User: The target is a DUF4911 domain-containing protein from Bacteria, and the binder is a nanobody.
Target sequence: MNPPTEIVLRTFKIEPKEIVFIKAILESYEGMVVMRTLEVGQPIIELLIAHDFSETIARVLEDLKKQVVLEEVPRPENAPSWP
Starting nanobody: QVQLQQSGGGLVQAGGSLRLSCAASGRTSSIFAVGWFRQAPGKEREFVGGILWIGGLTTYADSVRGRFTISRDDAKATVYLQMNSLKPEDTAVYYCATGRVPSAKFSAEEADIWGQGTQVTVSS

In silico complex, binder last:
Amino acid sequence: MNPPTEIVLRTFKIEPKEIVFIKAILESYEGMVVMRTLEVGQPIIELLIAHDFSETIARVLEDLKKQVVLEEVPRPENAPSWP
Amino acid sequence: QVQLQQSGGGLVQAGGSLRLSCAASGRTSSIFAVGWFRQAPGKEREFVGGILWIGGLTTYADSVRGRFTISRDDAKATVYLQMNSLKPEDTAVYYCATGRVPSAKFSAEEADIWGQGTQVTVSS
């Protein structure tokens, strides 16, 4: 029996034009990270990262920052719970 | 503009190993993915495996999974295909290519820039 997966939440402000690209990249890492959009007009995205893949996803984010603006921001107080 | 220069290859006995290299030059910051393809005489190019430039995720065709490994050397902008437990069926010209899509798996039609190809021959 495997232990429960710990998670890490990280929240970013991005440019609207990059949301489809960022989503496509992160979908290739399914099982390690899930993305949702918290605020559409200023897209703020939230990543739910499986703790065991934190280093892998950190590398993904580092590589992404070379191509797009990713500004880490505090989690909004009104952010909904994950399902 | 990106250019891909391949090296490695040659003749090896079944069960042996080879490592192919694919060195990228030019505007390498524009690369989404690098894929390896192979083409035996009279056959279409088939996908062997690929690696996402962003994050380094790899994927493999079923026929090579567990035997081939793709890796990346960021400092040299070079992708490697380590081929172990080679079979005569692996005999082909191997090509690396950049992908136009943000996916480690892509079709030859989705490829953008191709390397020049390298022959791999596996004898019985």
Every structure and every effect discussed here is computed by a structure prediction model; no binding has been measured.

The first trial makes two mutations in the starting design, Gly55His and Ser103Asn, counting residues straight along the chain. Gly55 is in CDR2, and its backbone hydrogen-bonds to the target's Asp63. Ser103, in CDR3, only grazes the target's Ser28. What happens?

Model: Predicted affinity decreases sharply, so the starting design stays the baseline. The model no longer places the nanobody with confidence, which leaves no new contacts to interpret. A likely reason is bulk: glycine has no side chain, and histidine brings a sizeable ring to a spot close to the target. The two mutations are made together, so this trial alone can't assign the loss to either.

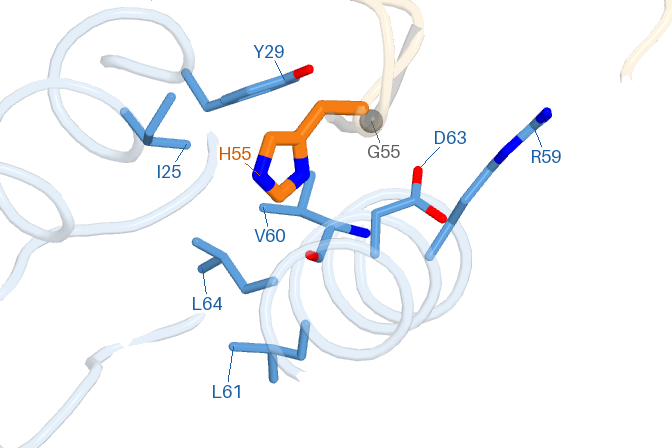
The binder's Gly55 (gray) and the mutation Gly55His (orange), laid onto the baseline's pose, with the target's Ile25, Tyr29, Arg59, Val60, Leu61, Asp63 and Leu64 in blue. These views use one predicted model apiece and draw its polar contacts as dashes; only those that persist from model to model count as bonds in the text.

User: Next is Phe32Leu, alone. Phe32 is in CDR1, and its aromatic ring rests against the target's Phe21. Does leucine do the same job?

Model: The modelled interface improves, and Phe32Leu is carried into the new baseline. Leu32 still lies against the target's Phe21, so the hydrophobic contact survives the change. Leucine is smaller than phenylalanine and not aromatic, and it perhaps fits this spot more easily. That is an inference, since the contact itself reads the same before and after.

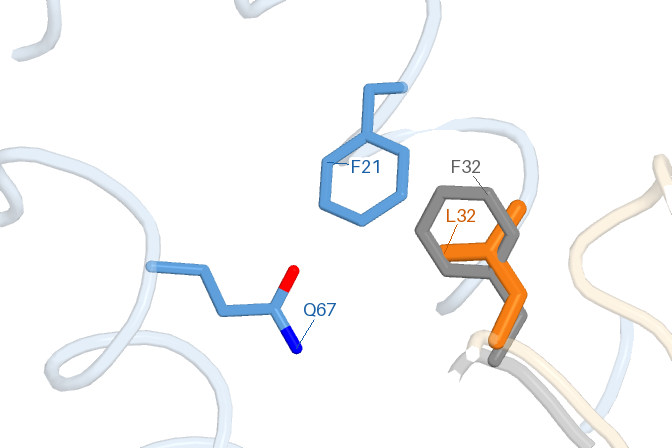
The mutation Phe32Leu in the binder, beside the target's Phe21 and Gln67.

User: With Leu32 in place, the trial is Pro102Arg, in CDR3. In this baseline, Pro102 nestles against the target's Ala24 and Ile25, and its backbone hydrogen-bonds to Ser28. What does a long, positively charged side chain do there?

Model: Computed binding goes down, and the baseline keeps Pro102. Arg102 still touches the target's Ala24, and the backbone hydrogen bond to Ser28 remains, but the contact with Ile25 is gone. A charged side chain is probably a poor partner for a greasy residue like isoleucine.

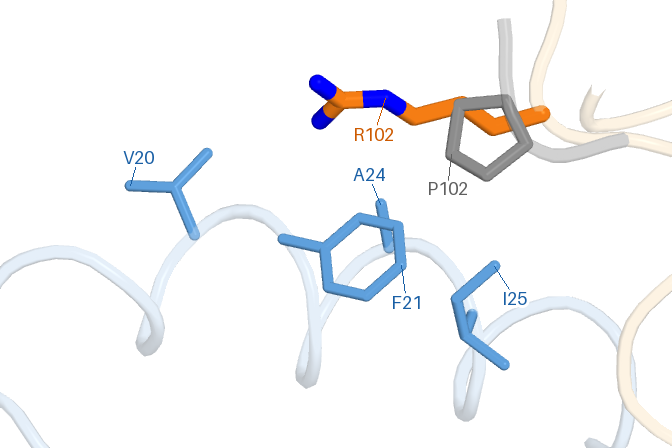
The mutation Pro102Arg in the binder, near the target's Val20, Phe21, Ala24 and Ile25.

User: Now Gly56Tyr, in CDR2. Gly56 has only marginal contact with the target's Tyr29 in this baseline. Could a large aromatic residue find more to hold?

Model: The modelled interaction gets much weaker, and Gly56 stays. The prediction doesn't settle on a trustworthy placement, so it can't be said what Tyr56 would touch. The sheer size of tyrosine is the likely problem: where glycine leaves room, a bulky ring may keep CDR2 from sitting close.

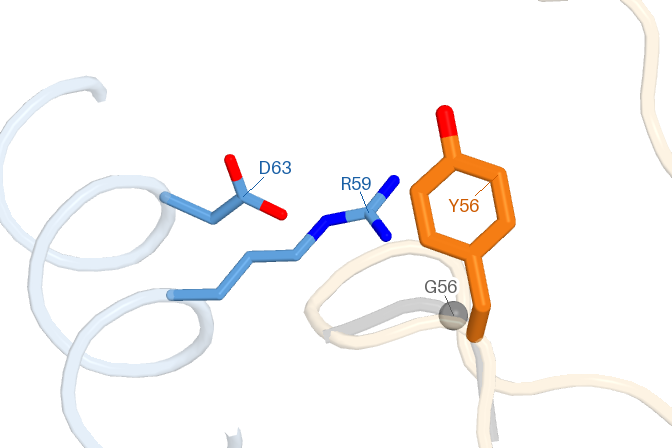
The mutation Gly56Tyr in the binder, with the target's Arg59 and Asp63.

User: Back to position 55, this time with Gly55Asn as the only mutation. The glycine's backbone hydrogen bond to the target's Asp63 is what's at stake. Asparagine is polar and smaller than histidine. Is that enough?

Model: Predicted affinity decreases by a wide margin, and the baseline is unchanged. Once again the model gives no dependable pose. Because this mutation stands alone, the loss belongs to position 55 itself. It suggests that even a mid-sized polar side chain takes up space that the interface needs left empty.

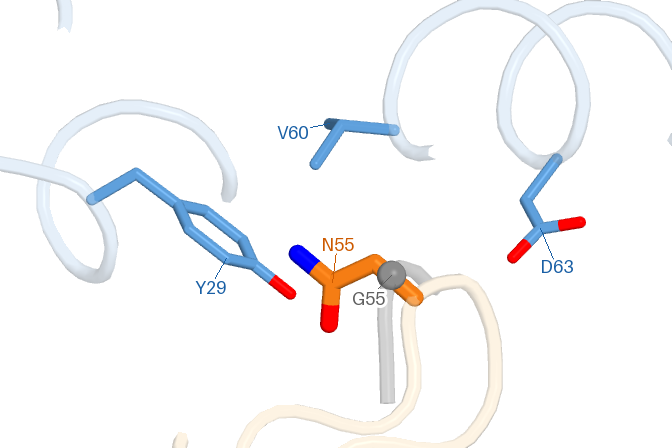
The mutation Gly55Asn in the binder, laid onto the baseline's pose near the target's Tyr29, Val60 and Asp63.

User: Pro102Gly takes the other direction at position 102, removing the side chain instead of enlarging it. Pro102 has its contacts with the target's Ala24 and Ile25, plus the backbone hydrogen bond to Ser28. Which of these matter?

Model: The modelled interface deteriorates, so Pro102 is retained. Gly102 keeps the backbone hydrogen bond to the target's Ser28 but loses both Ala24 and Ile25. The hydrogen bond alone doesn't appear to be enough. The proline's nonpolar side chain probably contributes through the surface it covers.

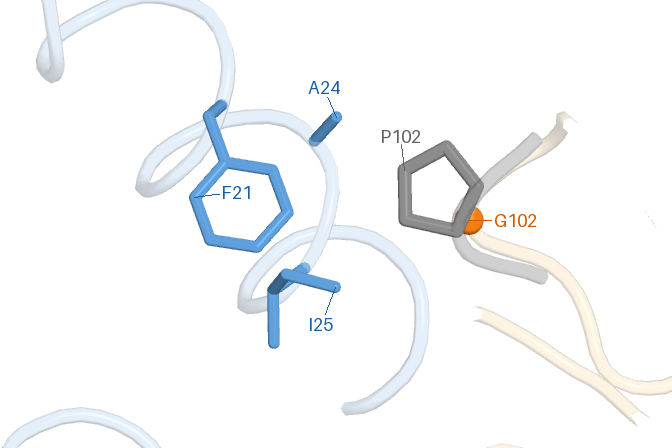
The mutation Pro102Gly in the binder, near the target's Phe21, Ala24 and Ile25.

User: The next trial pairs Trp53Ile in CDR2 with Gly99Ala in CDR3. Trp53 only skirts the target's Asp63, and Gly99 has no lasting contact with the target. Can changes at such quiet positions matter?

Model: Computed binding goes up, and both mutations join Phe32Leu in the new baseline. Ile53 still just skirts the target's Asp63, and Ala99 still has no lasting contact. The contacts at these two positions don't explain the gain, and since the mutations come together, neither can be given the credit.

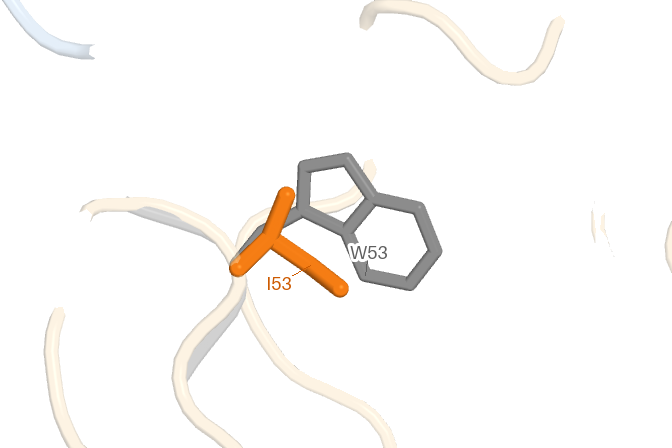
The mutation Trp53Ile in the binder, with no target residue close enough to be drawn.

User: On that baseline, Leu32Tyr is combined with Gly55Ser. Leu32 rests on the target's Phe21, and Gly55 has its backbone hydrogen bond to Asp63. Tyrosine is aromatic, as the original Phe32 was, and serine is about the smallest polar side chain available.

Model: The modelled interaction gets far weaker, and the baseline keeps Leu32 and Gly55. No reliable pose comes out, so the fate of either contact is unknown. Tyrosine puts a polar hydroxyl next to a hydrophobic patch, which may hurt, but the effects of the two mutations can't be separated here.

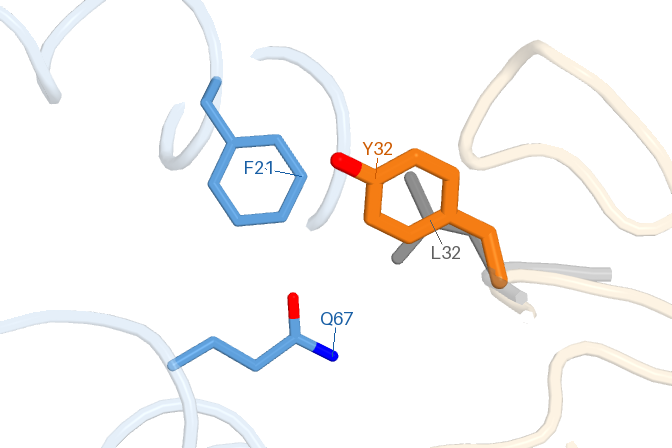
The mutation Leu32Tyr in the binder, laid onto the baseline's pose beside the target's Phe21 and Gln67.

User: This trial joins Leu52Phe in CDR2 to Ser103Leu in CDR3. Leu52 sits against the target's Tyr29, while Ser103 has slight contact with Ser28. Both replacements are larger and more hydrophobic. Does more greasy surface help?

Model: Predicted affinity decreases heavily, and neither mutation is kept. Phe52 actually reaches more of the target, touching Ile25 and Ser28 as well as Tyr29, and Leu32 gains Ile25. Leu103 still has only slight contact with Ser28. Meanwhile, Pro102 loses Ala24, Ile25 and its backbone hydrogen bond to Ser28. The extra bulk may be displacing contacts that count for more, though which mutation is responsible isn't clear.

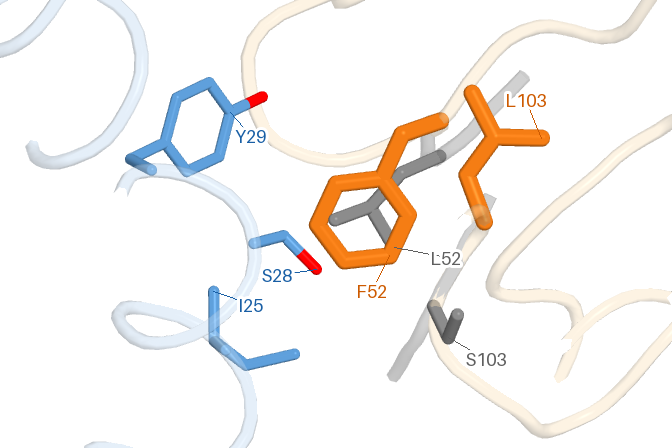
The mutations Leu52Phe and Ser103Leu in the binder, with the target's Ile25, Ser28 and Tyr29.

User: Gly56Pro and Pro102His come next, together. In the current baseline, Gly56 makes a backbone hydrogen bond to the target's Tyr29. Pro102 covers Ala24 and Ile25 and hydrogen-bonds to Ser28 through its backbone.

Model: The modelled interface deteriorates badly, and the baseline stands. Pro56 lies against the target's Arg59 and no longer hydrogen-bonds to Tyr29. His102 holds on to Ile25 but gives up Ala24 and the bond to Ser28. Elsewhere, the binder's Asp74 forms a salt bridge with the target's Lys66 but also comes near Asp63, which carries the same negative charge. The new contacts seem not to make up for those lost, and the two mutations share the result.

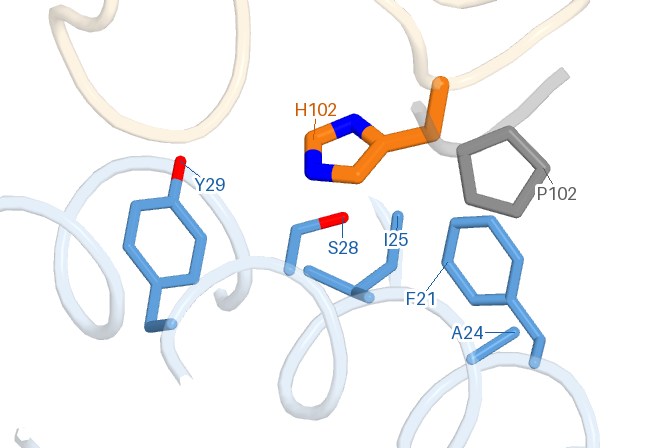
The mutation Pro102His in the binder, near the target's Phe21, Ala24, Ile25, Ser28 and Tyr29.

User: Now two neighbours in CDR2 change at once: Gly56Asn and Leu57Gly. Gly56 has its backbone hydrogen bond to the target's Tyr29. Leu57 rests on Ser28 and Tyr29 and also hydrogen-bonds to Tyr29 through its backbone.

Model: Computed binding goes down steeply, and both original residues remain in the baseline. The model is unsure where the nanobody sits, so no replacement contacts can be named. Leu57Gly strips away a hydrophobic side chain that covers part of the target, a plausible cost, but Gly56Asn may be just as much to blame.

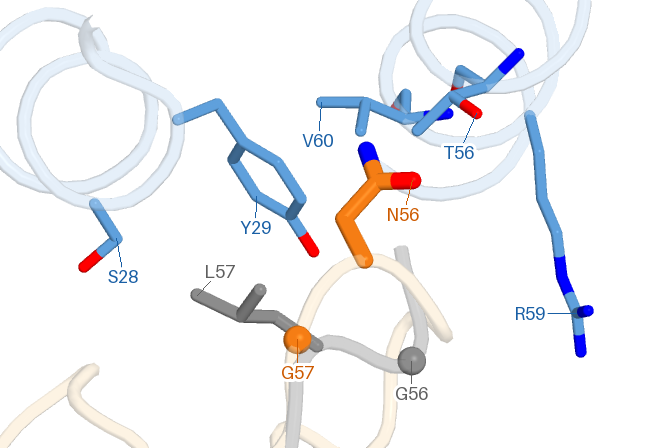
The mutations Leu57Gly and Gly56Asn in the binder, laid onto the baseline's pose near the target's Ser28, Tyr29, Thr56, Arg59 and Val60.

User: Gly56Ser tests position 56 by itself, with a much smaller side chain than tyrosine. The backbone hydrogen bond to the target's Tyr29 is the contact to watch.

Model: The modelled interaction gets much weaker, and Gly56 stays in the baseline. Confidence in the pose is lost, and with it any view of that hydrogen bond. Serine is small, so the position seems to tolerate very little beyond glycine.

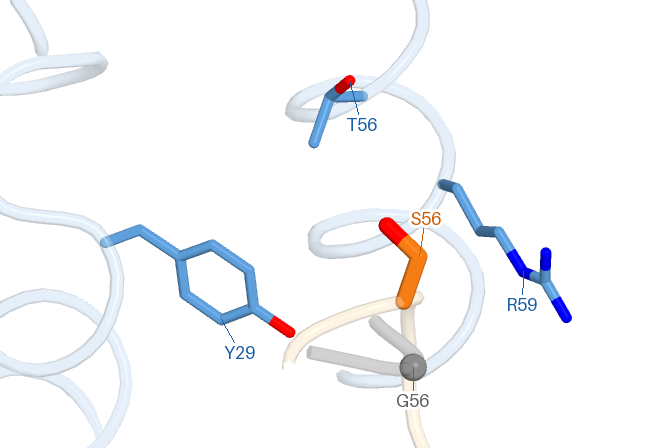
The mutation Gly56Ser in the binder, laid onto the baseline's pose with the target's Tyr29, Thr56 and Arg59.

User: Gly55Tyr is paired with Pro102Met. Gly55 has its backbone hydrogen bond to the target's Asp63, and Pro102 has Ala24, Ile25 and Ser28. Methionine is at least hydrophobic, like proline.

Model: Predicted affinity decreases greatly, so the baseline doesn't move. The prediction offers no firm pose for either new residue. Tyrosine's bulk at position 55 is a likely cause, given what asparagine does there alone. Whether methionine would serve at position 102 remains open.

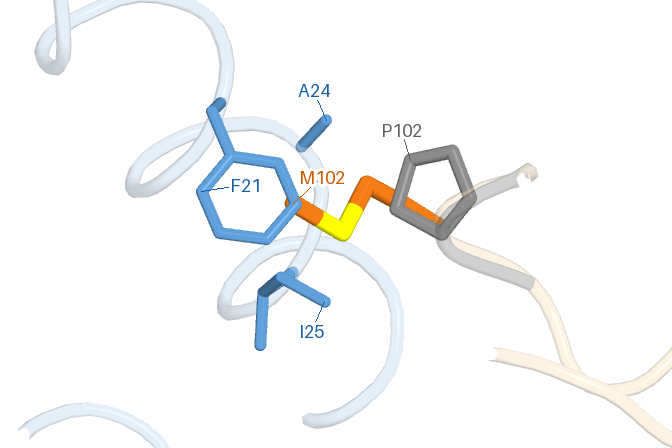
The mutation Pro102Met in the binder, laid onto the baseline's pose near the target's Phe21, Ala24 and Ile25.

User: Gly55Asn returns as a single mutation, now on the baseline that carries Ile53 and Ala99. Gly55 still hydrogen-bonds through its backbone to the target's Asp63. Does the changed neighbour at position 53 alter the answer?

Model: It doesn't: the modelled interface deteriorates just as severely in kind, and Gly55 is kept. The pose is again too uncertain to read. The same mutation fails to help in two different baselines, which strengthens the inference that a side chain at position 55 is unwelcome.

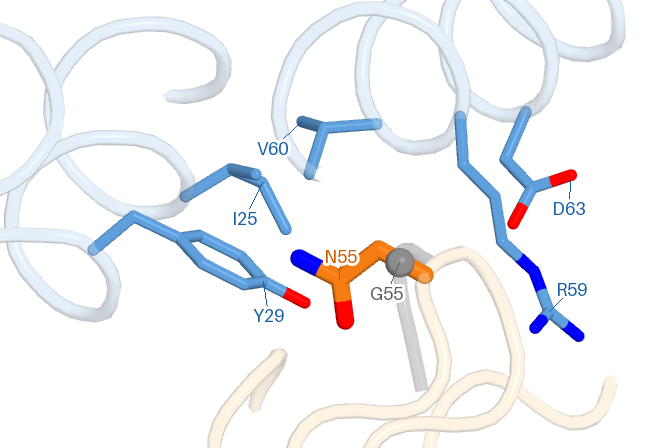
The mutation Gly55Asn in the binder, laid onto the baseline's pose near the target's Ile25, Tyr29, Arg59, Val60 and Asp63.

User: Ile54Thr and Pro102Asp are the next pair. Ile54, in CDR2, touches the target's Phe21, Ile25, Asp63 and Leu64, and its backbone hydrogen-bonds to Tyr29. Pro102 has its usual contacts with Ala24, Ile25 and Ser28.

Model: Computed binding drops by a large amount, and neither mutation is adopted. There is no confident placement from which to read new contacts. Both changes put more polar side chains against a largely hydrophobic patch, which probably weakens the fit, but the trial doesn't show how the loss divides between them.

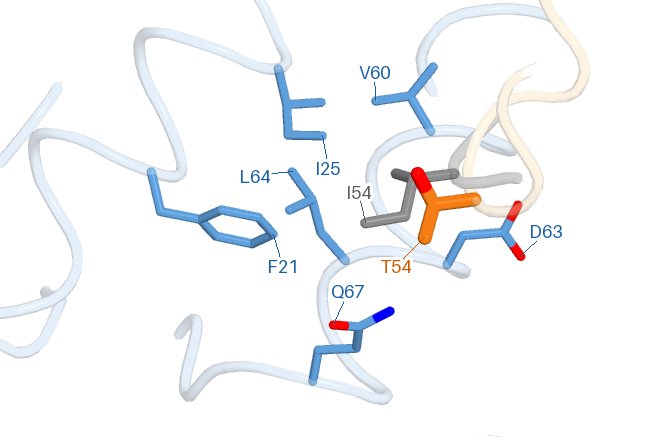
The mutation Ile54Thr in the binder, laid onto the baseline's pose near the target's Phe21, Ile25, Val60, Asp63, Leu64 and Gln67.

User: Leu32Phe restores the starting residue in CDR1, together with Leu57Thr in CDR2. Leu32 touches the target's Phe21. Leu57 covers Ser28 and Tyr29 and hydrogen-bonds to Tyr29 through its backbone.

Model: The modelled interaction gets far weaker, and both leucines stay. The pose can't be trusted, so the contacts are silent. Phe32Leu alone gave a gain of ordinary size, so undoing it seems unlikely to explain the whole drop. Leu57Thr, which trades a hydrophobic side chain for a smaller, more polar one, may carry much of it, though it isn't tested alone.

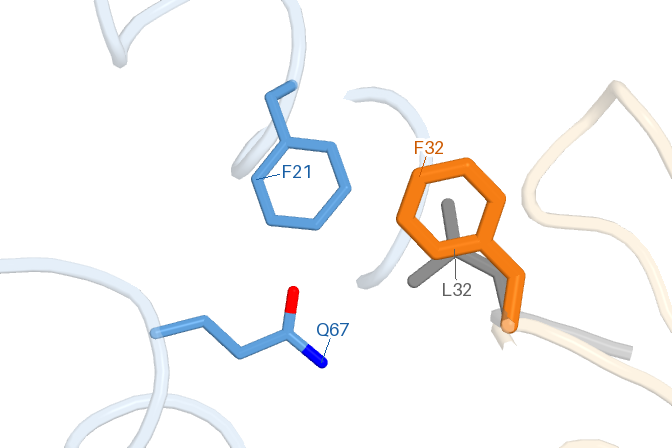
The mutation Leu32Phe in the binder, laid onto the baseline's pose beside the target's Phe21 and Gln67.

User: Leu52Tyr goes with Pro102Leu. Leu52 sits against the target's Tyr29, and Pro102 against Ala24 and Ile25, with its backbone bond to Ser28. Leucine keeps position 102 hydrophobic.

Model: Predicted affinity decreases markedly, and the baseline holds. With no dependable pose, the new contacts are unknown. Tyrosine is larger and more polar than leucine, which may not suit position 52, but Pro102Leu could contribute as much.

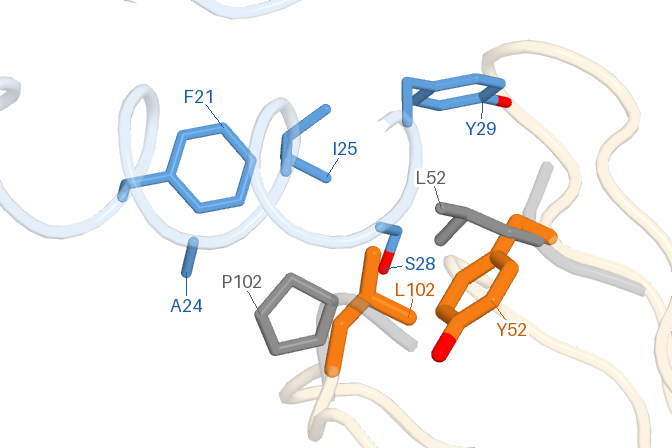
The mutations Pro102Leu and Leu52Tyr in the binder, laid onto the baseline's pose near the target's Phe21, Ala24, Ile25, Ser28 and Tyr29.

User: Arg100Gly and Ser103Arg, both in CDR3, are made together. Arg100 has no lasting contact with the target, and Ser103 has only a slight one with Ser28. In effect, a positive charge leaves one position and appears at another.

Model: The modelled interface improves, and both mutations enter the baseline. Gly100 still has no lasting contact, and Arg103 touches the target's Ser28 as slightly as serine did. The contacts don't account for the gain, and it can't be assigned to either mutation.

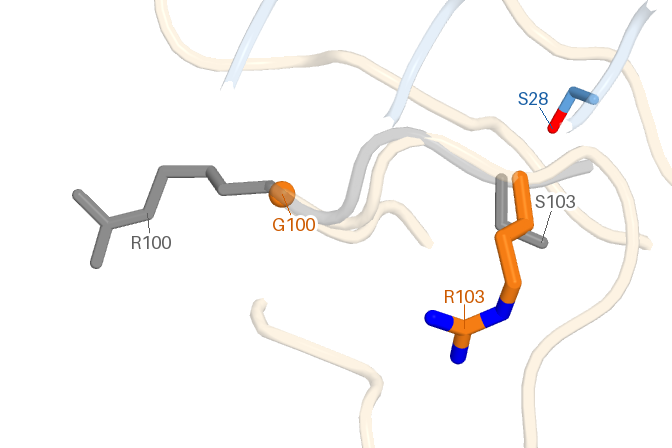
The mutations Ser103Arg and Arg100Gly in the binder, with the target's Ser28.

User: That is the last trial. Which design is the best overall, and what does this target want from a binder?

Model: The best is the baseline after that trial. It carries Phe32Leu, Trp53Ile, Gly99Ala, Arg100Gly and Ser103Arg, and its predicted affinity is far higher than the starting design's.
Final design: QVQLQQSGGGLVQAGGSLRLSCAASGRTSSILAVGWFRQAPGKEREFVGGILIIGGLTTYADSVRGRFTISRDDAKATVYLQMNSLKPEDTAVYYCATAGVPRAKFSAEEADIWGQGTQVTVSS

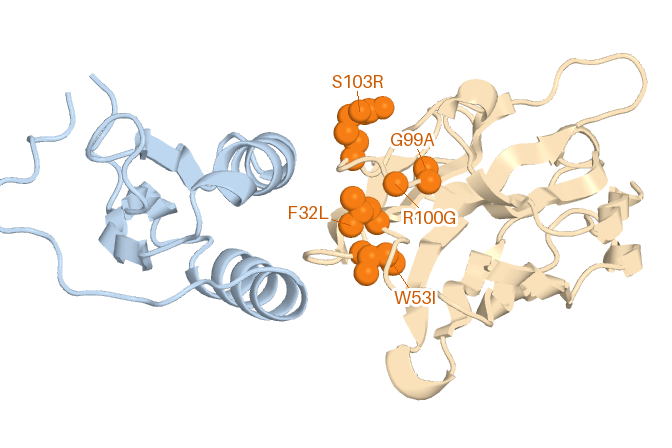
The whole final complex, with the target in pale blue, the binder in pale orange, and the side chains that differ from the start as orange spheres.

The predictions favor a compact, mostly hydrophobic surface laid against the target's helices. In the binder's CDR2, Ile54 covers the target's Phe21, Ile25 and Leu64, while Leu52 and Leu57 lie against Tyr29. Aliphatic side chains look right at all three, though their replacements are only tried in pairs. At position 32, leucine is favored over phenylalanine for meeting Phe21, and tyrosine finds no support in its one paired trial.

Gly55 and Gly56 are best left alone. Their backbones hydrogen-bond to the target's Asp63 and Tyr29, and every trial that adds a side chain at either one predicts a large loss, including the single mutations to asparagine at 55 and to tyrosine or serine at 56.

In CDR3, Pro102 is favored for its nonpolar contact with Ala24 and Ile25 as well as its backbone bond to Ser28. Arginine and glycine are each worse there on their own; the other replacements are tried only in company. The framework's Arg72 forms a salt bridge with Asp63 and is never varied, so keeping it is sensible but untested.

Positions 53, 99, 100 and 103 have little or no contact with the target, yet the gains there show that quiet positions can be worth changing, even when the contacts don't say why. What to avoid is bulk at the two glycines, and charge or lost nonpolar surface at position 102.